Designing a minibinder for a DUF3168 domain-containing protein

A leucine, greasy and branched, sits in a loop of our target, a DUF3168 domain-containing protein, between an asparagine and a glutamate. What should a 67-residue minibinder offer such a surface? Every structure and every effect discussed here comes from computer prediction, scored where the two chains meet, and none from experiment.

Target sequence: MIDVESQIYTPIAVALRETFPGIDVSGEYVKAPSAFPHVSIVEQDNYPTLEHLSTSDKEQFATLMYEVNVYSNKSTSKKSQCRNIMKVIDDLMYQRNFTRISLSPIPNLENASIYRLVARYRAETDGTNLYRR

Starting binder: GEEDDEDDEEEDKEYEKMARQMEKIYKKMKKNGIIPEGVDGYTLTEEQFYEYVEKYKEFLKRKKQQQ

The two are predicted to dock like this:
């Protein structure tokens, strides 16, 4: 059984704090961060992988999804700051056999000075290992 | 990357201009009751935003016709 906190969240949070001193990192979604830059790394719903389903087993493989949010309110270069942070995350997710399936900004309609970059990552698991699919 | 700071600065200005325009429209829509109470302006997608904009345009047309 894979421990997502110890294998995914914690190593990434440690690397971010070492690379970007003062960065605020959370394993929970934070709607309105009060410290910047801010990163949330959140596990999303699991899905059975239909390509691997057999007639005898209901859940041999599952899809793990992660949503990563990066926020900046820097007066200049906020997009670059978010991209640099996401690059570190992307490398670490790749090492853990995740594929980035999307990357896009989401406007903050309550506060236009905040730039938010969202990435979604996918990997498959058999309960023990992570596989790039 | 960091050698592209001038390009980043221009991209930041363009993005911030667009975001401020969307924020203004969103707040007008919210004031006029176009945005339901449970909708979260922190996470609204562009697609959802423009769907509300279409409703807002109809609202303005009807309001103008009532004058």
């Amino acid at each position: 059984m894979i421990d997502v906190e110890s294998q995914i969240y914690t190593p990434i949070a440690v690397a971010l704090r070492e690379t970007f001193p003062g960065i605020d990192v959370s394993g929970e979604y934070v709607k309105a961060p009060s410290a910047f830059p801010h990163v949330s790394i959140v596990e999303q719903d699991n899905y059975p992988t239909l390509e691997h389903l057999s007639t005898s087993d209901k859940e041999q493989f599952a899809t793990l999804m992660y949503e990563v949010n990066v926020y900046s309110n820097k007066s200049t270069s906020k997009k670059s700051q978010c991209r640099n942070i996401m690059k570190v995350i992307d490398d670490l997710m790749y090492q853990r056999n995740f594929t980035r399936i999307s990357l896009s900004p989401i406007p903050n309609l309550e506060n236009a000075s905040i730039y938010r970059l969202v990435a979604r990552y996918r990997a498959e698991t058999d309960g023990t290992n992570l596989y790039r699919r | 990357g960091e050698e592209d700071d001038e390009d980043d600065e221009e991209e930041d200005k363009e993005y911030e201009k667009m975001a401020r325009q969307m924020e203004k429209i969103y707040k007008k829509m919210k004031k006029n009751g176009i945005i339901p109470e449970g909708v979260d302006g922190y996470t609204l997608t562009e697609e959802q935003f423009y769907e509300y904009v279409e409703k807002y345009k109809e609202f303005l047309k009807r309001k103008k016709q009532q004058q």

Each mutant is compared with the parent, the best design so far, and is carried forward only if it is superior. Substitutions are always in the binder. The starting design has no reliably predicted position on the target, so at first we have no contacts to reason from.

1. What happens with p.Glu16Arg and p.Lys27Leu in the binder's second helix, together with p.Gly41Val in the loop that follows? Prediction: The mutant is inferior by the score. Its placement is also uncertain, so contacts cannot explain the loss, and no single substitution can be blamed.

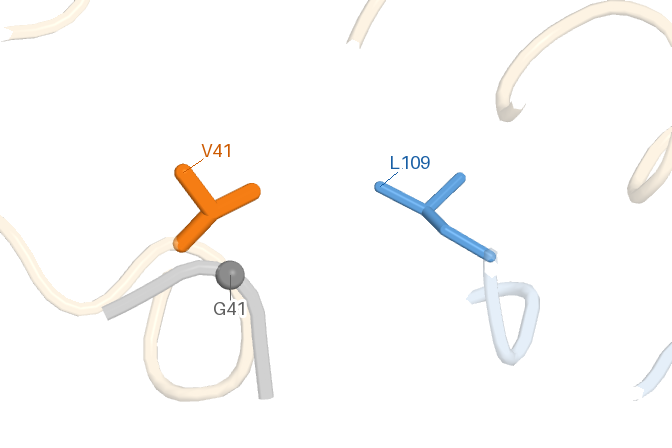
Substitution p.Gly41Val near target Leu109, with the old binder overlaid on the new pose; in the close-ups the old side chain is gray, the new one orange and target residues blue. In every panel, a dashed line is a polar contact in that particular model; the discussion ignores those that don't recur across predictions.

2. Suppose we reverse a charge in that loop with p.Asp40Lys, where the aspartate has no established partner? Prediction: The score rates this one inferior. The model still cannot settle on a binding position, which leaves the reason open.

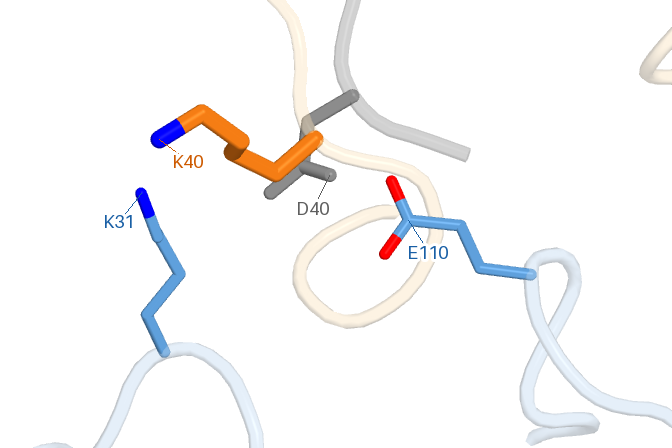
Substitution p.Asp40Lys, with target Lys31 and Glu110.

3. What about p.Glu46Val, which trades an acid with no known contacts for a small hydrophobic group in the third helix? Prediction: Mutant and parent are about level. Neither docks convincingly, and we keep the starting design.

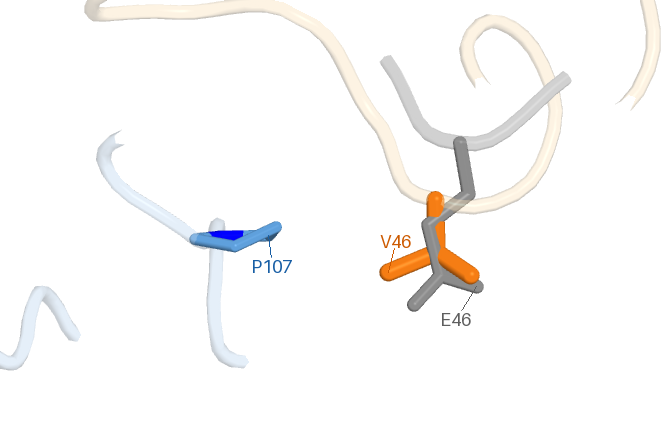
Substitution p.Glu46Val, with target Pro107.

4. Does it matter if we exchange one hydrophobic loop residue for another, p.Leu44Met, again with no contacts to guide us? Prediction: This mutant is superior by the score and becomes the parent. A credible complex appears, with Met44 resting against target Leu109. Methionine is unbranched and flexible, so it may fit around that leucine more easily.

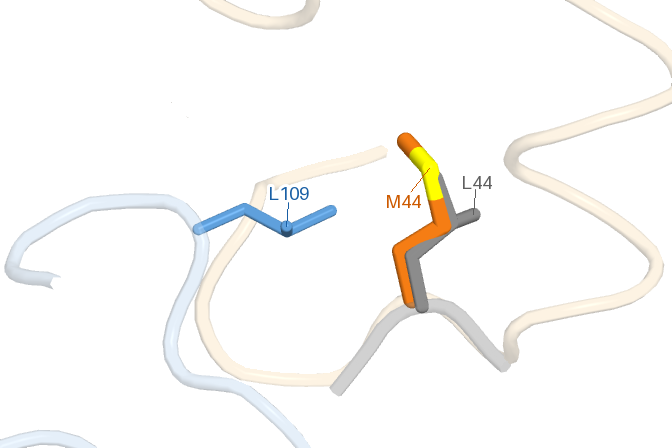
Substitution p.Leu44Met, with target Leu109.

5. In this parent, Glu16 forms a salt bridge with target Lys78. Glu23 lies against target Leu109 and Ala112, hydrogen bonding to the latter's backbone, and Phe49 also meets Leu109. What follows from p.Glu16Asp, p.Glu23Asp and p.Phe49Leu together? Prediction: By the score, the result is far inferior. The binder no longer has a dependable position. Shrinking these contacting side chains may leave them short of their partners, but we cannot apportion the damage.

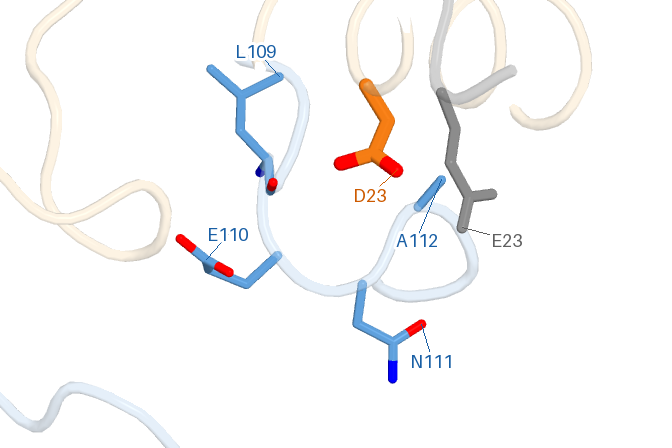
Substitution p.Glu23Asp, with target Leu109, Glu110, Asn111 and Ala112.

6. The binder's Asp40 now makes a salt bridge with target Lys31. How does p.Asp40Ser fare? Prediction: It is far superior by the score, and we carry it forward. Ser40 nestles against Lys31 and hydrogen bonds to its backbone. Binder Tyr15 and Ala19 gain contact with target Pro107. Binder Asp12 replaces Glu11 as the partner of target Lys79, while hydrogen bonds to target Ser77 and Ser80 are lost. A small, neutral hydroxyl probably seats the loop better than a charged group does.

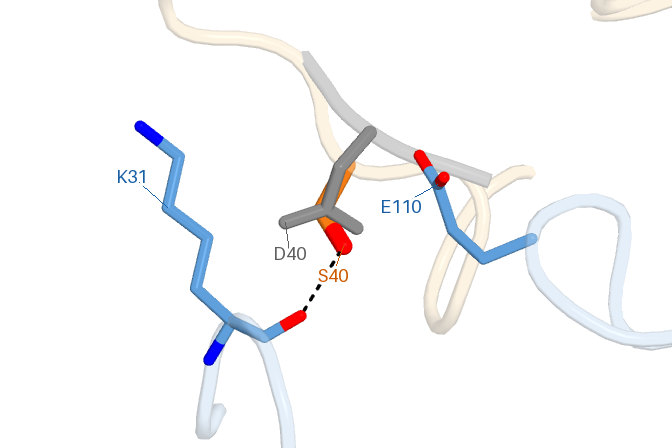
Substitution p.Asp40Ser, with target Lys31 and Glu110 and the old binder overlaid on the new pose.

7. Binder Tyr42 lies among target Lys31, Ala32, Pro33, Tyr71, Asn108, Glu110 and Ile114, and its backbone hydrogen bonds to target Tyr71 and Arg116. What does p.Tyr42Arg do? Prediction: The mutant proves far inferior by the score. Arginine lets go of target Pro33, Tyr71, Ile114 and Arg116. The binder shifts, losing its Tyr15 and Ala19 contacts with target Pro107. This partly hydrophobic pocket seems to suit a flat ring better than a flexible, charged chain.

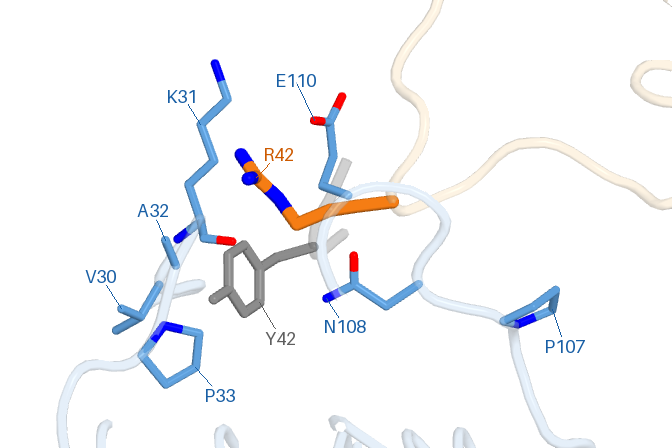
Substitution p.Tyr42Arg, with target residues including Lys31, Ala32, Pro33, Asn108 and Glu110.

8. In the first helix, Asp4 has no lasting contact with the target. What comes of p.Asp4His? Prediction: The score is essentially unchanged. Histidine finds no regular partner either, which probably explains the indifference.

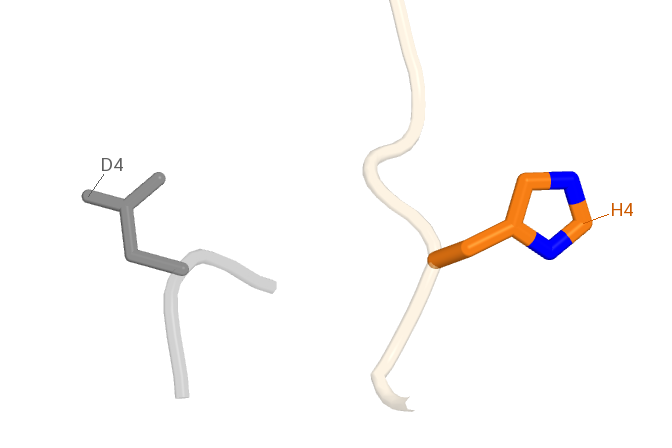
Substitution p.Asp4His, with the old binder overlaid on the new pose and no target residue near enough to draw.

9. Binder Glu23 now touches target Leu109, Asn111 and Ala112, with a hydrogen bond to the Ala112 backbone. What does p.Glu23Asp do on its own? Prediction: It roughly ties with the parent, so glutamate stays. Asp23 still meets Leu109 and Ala112, but bonds to the backbone of target Glu110. Binder Met22 loses Leu109, and binder Tyr26 and Gly41 lose their hydrogen bonds to Glu110. The shorter acid apparently finds an alternative fit of similar worth.

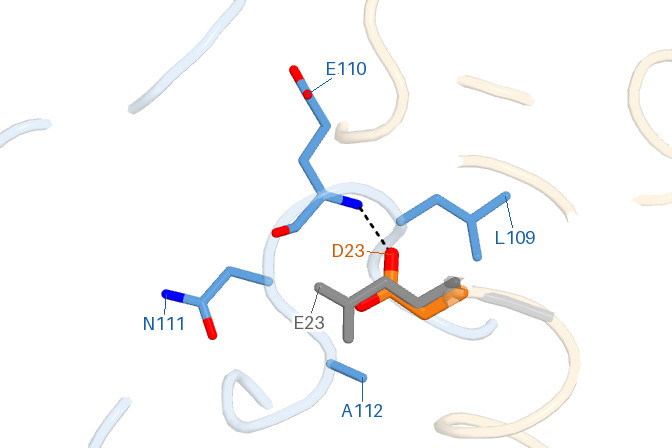
Substitution p.Glu23Asp, with target Leu109, Glu110, Asn111 and Ala112.

10. Asp8, in the first helix, holds no steady contact in this parent. What if we lengthen it with p.Asp8Glu? Prediction: The score hardly tells the two apart. The charge is the same, and the extra reach brings no stable partner.

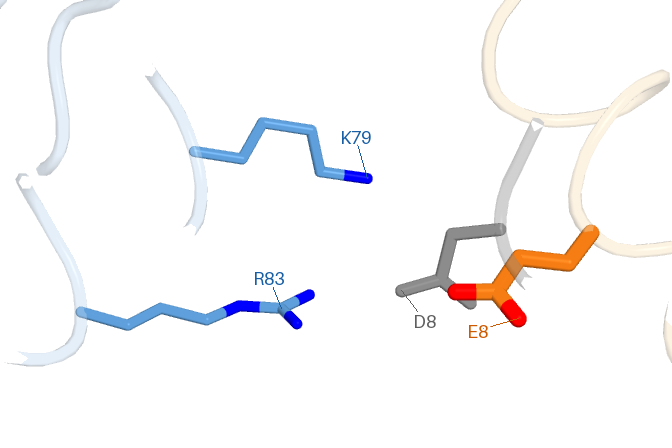
Substitution p.Asp8Glu, with target Lys79 and Arg83.

11. In the second helix, Arg20 only grazes target Ala112 and Ile25 makes no regular contact, while Ser40 in the loop bonds to the backbone of target Lys31. How do p.Arg20Lys, p.Ile25Leu and p.Ser40Asp fare together? Prediction: The combination is far inferior by the score. Lys20 and Leu25 behave like their predecessors. Asp40 regains its salt bridge with Lys31, but the binder moves, and its Tyr15 and Ala19 leave target Pro107. Position 40 is the likeliest cause, since this reverses mutant 6, although the other substitutions may contribute.

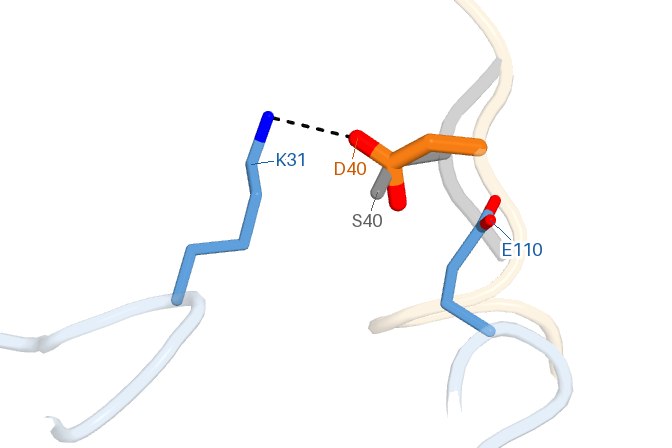
Substitution p.Ser40Asp, with target Lys31 and Glu110 and the old binder overlaid on the new pose.

12. At the same serine, bonded to the backbone of target Lys31, what is the effect of adding a methyl group with p.Ser40Thr? Prediction: The two are comparable by the score, and serine stays. Threonine keeps both the hydrogen bond and the packing against Lys31, which supports the idea that a small hydroxyl side chain is what counts.

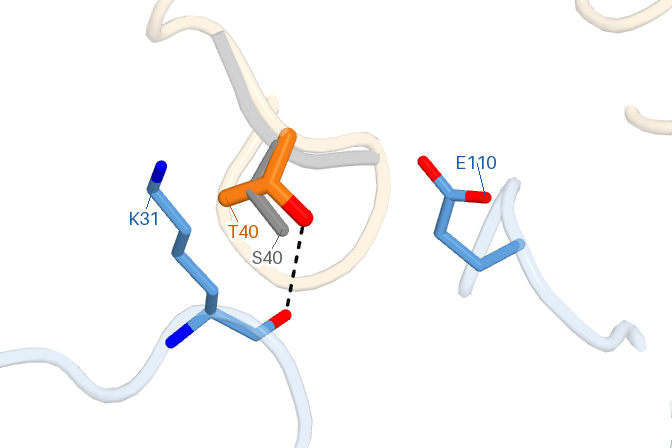
Substitution p.Ser40Thr, with target Lys31 and Glu110.

13. Binder Glu46 just brushes target Ile106 and Pro107. What happens when p.Glu46Gly removes its side chain? Prediction: The score marks the mutant as inferior. Only a faint contact with Ile106 remains. So small a change in contacts explains little, but glycine may loosen the third helix. Valine was neutral here, though in a parent with no settled position.

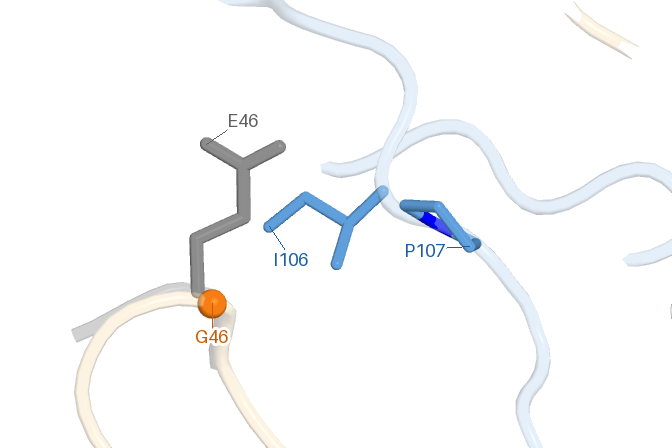
Substitution p.Glu46Gly, with target Ile106 and Pro107.

14. Binder Thr43 leans on target Tyr29, and its backbone hydrogen bonds to target Arg116. What do you expect from p.Thr43Gln? Prediction: Glutamine gives a far inferior score. The complex can no longer be modelled with confidence, so we have no new contacts to read. Perhaps the short, branched threonine helps shape the loop so that its backbone can meet Arg116.

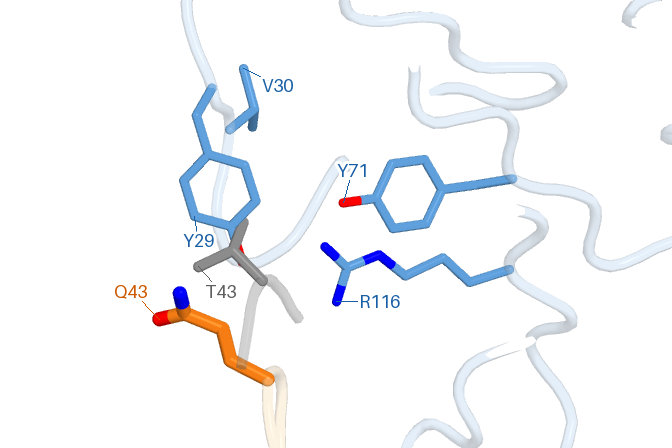
Substitution p.Thr43Gln, with target Tyr29, Val30, Tyr71 and Arg116.

15. Return to Glu23, beside target Leu109, Asn111 and Ala112. How does a charge reversal, p.Glu23Lys, turn out? Prediction: This mutant is far inferior by the score. Lys23 touches only target Glu110, and the hydrogen bond to the Ala112 backbone is gone. Binder Lys27 also loses its hold on Glu110. Lysine cannot accept a hydrogen bond as either acid can, and it may compete with Lys27.

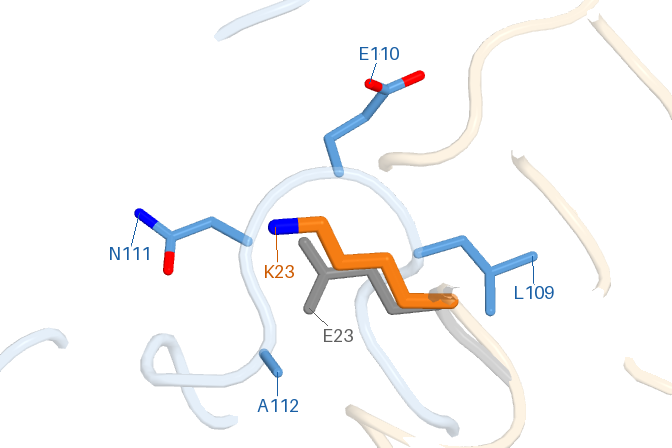
Substitution p.Glu23Lys, with target Leu109, Glu110, Asn111 and Ala112.

16. Starting again from Glu23 and its bond to the target's Ala112 backbone, what does p.Glu23Arg give? Prediction: Arginine, too, scores as far inferior. It hydrogen bonds to the backbone of target Leu109 and Glu110, but abandons Ala112, and binder Lys27 again loses Glu110. Both acids preserve the Ala112 contact and both bases lose it, suggesting that this position needs an acid to seat the helix.

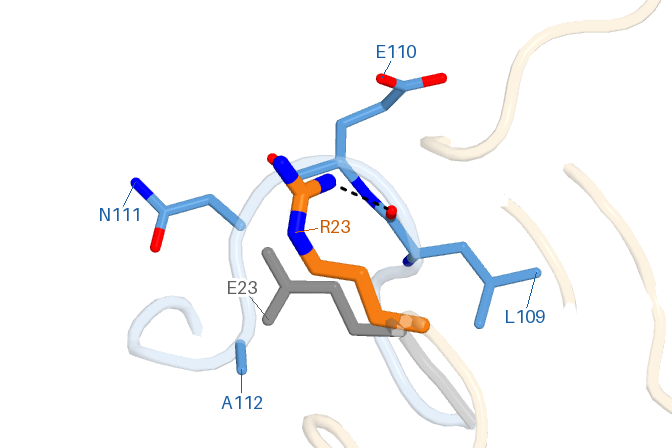
Substitution p.Glu23Arg, with target Leu109, Glu110, Asn111 and Ala112.

17. Binder Asp8 has no steady partner, Ala19 sits against target Pro107, and Tyr42 occupies the pocket by target Pro33, Tyr71 and Ile114. What results from p.Asp8Lys, p.Ala19Lys and p.Tyr42Glu? Prediction: The score puts this mutant down as far inferior. No trustworthy placement survives. Losing the tyrosine ring is a plausible cause, given mutant 7, and lysine may crowd Pro107, but the effects cannot be separated.

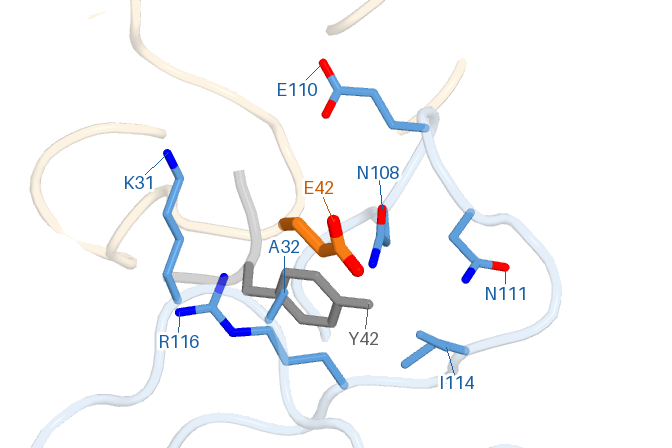
Substitution p.Tyr42Glu, with target residues including Lys31, Ala32, Asn108, Glu110, Ile114 and Arg116.

18. Gly1, at the binder's tip, has no consistent contact with the target. What does p.Gly1Leu bring? Prediction: It is a draw by the score. Leucine stays clear of the target as well, so it presumably has nothing to add.

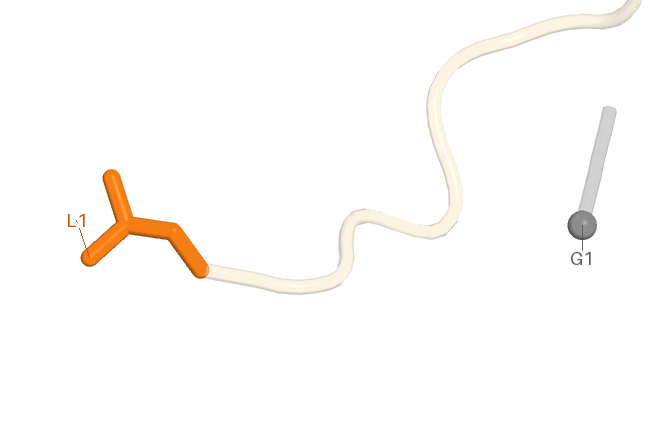
Substitution p.Gly1Leu, with the old binder overlaid on the new pose and no target residue within drawing range.

19. Binder Tyr15 lies against target Pro105, Pro107 and Tyr115 and hydrogen bonds to the backbone of target Ile106, while Glu9 and Gln21 have no lasting partners. How do p.Glu9Thr, p.Tyr15Phe and p.Gln21Arg fare together? Prediction: The mutant is superior by the score and replaces the parent. Phe15 gives up the hydrogen bond, keeps the other contacts and now packs against Ile106. Binder Glu46 also settles against target Pro107, whereas Thr9 and Arg21 stay out of contact. The hydrophobic patch may prefer a ring without a hydroxyl, but that substitution is never tested alone.

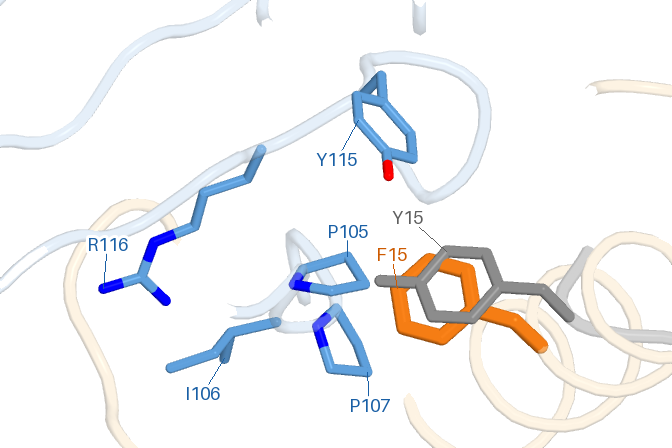
Substitution p.Tyr15Phe, with target Pro105, Ile106, Pro107, Tyr115 and Arg116.

Mutant 19 is the best design overall, carrying p.Glu9Thr, p.Tyr15Phe, p.Gln21Arg, p.Asp40Ser and p.Leu44Met. It is far superior to the start by the score, and its interface is predicted with confidence.

Final binder: GEEDDEDDTEEDKEFEKMARRMEKIYKKMKKNGIIPEGVSGYTMTEEQFYEYVEKYKEFLKRKKQQQ

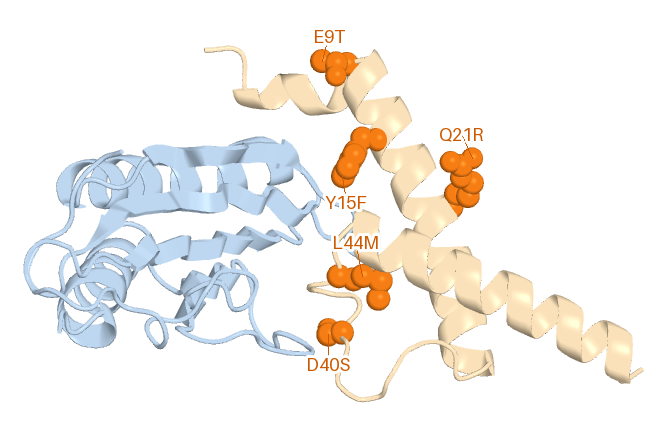
The final complex, with the target pale blue, the binder pale orange and side chains that differ from the start as orange spheres.

So what does this target want? The predictions favor hydrophobic cover for its loop around Pro107 and Leu109. Binder Met22, Tyr26, Met44 and Phe49 surround target Leu109, while binder Phe15 and Ala19 lie on target Pro107. At the edges, binder Asp12 pairs with target Lys79, and binder Tyr26, Lys27 and Lys30 engage target Glu110. Several of these positions are never varied alone, so their roles rest mainly on the modelled structure.

The clearest preferences lie in the binder's loop: serine or threonine at 40 to reach the backbone of target Lys31, tyrosine at 42 for the pocket, threonine at 43 beside target Tyr29, and methionine at 44. In the second helix, the predictions favor an acid at 23. They argue against a charge at 40 or 42, even one that makes a salt bridge, and against a base at 23, glutamine at 43 or glycine at 46. The single substitutions at 1, 4 and 8, made where the binder has no steady contact, leave the predicted binding about where it stands.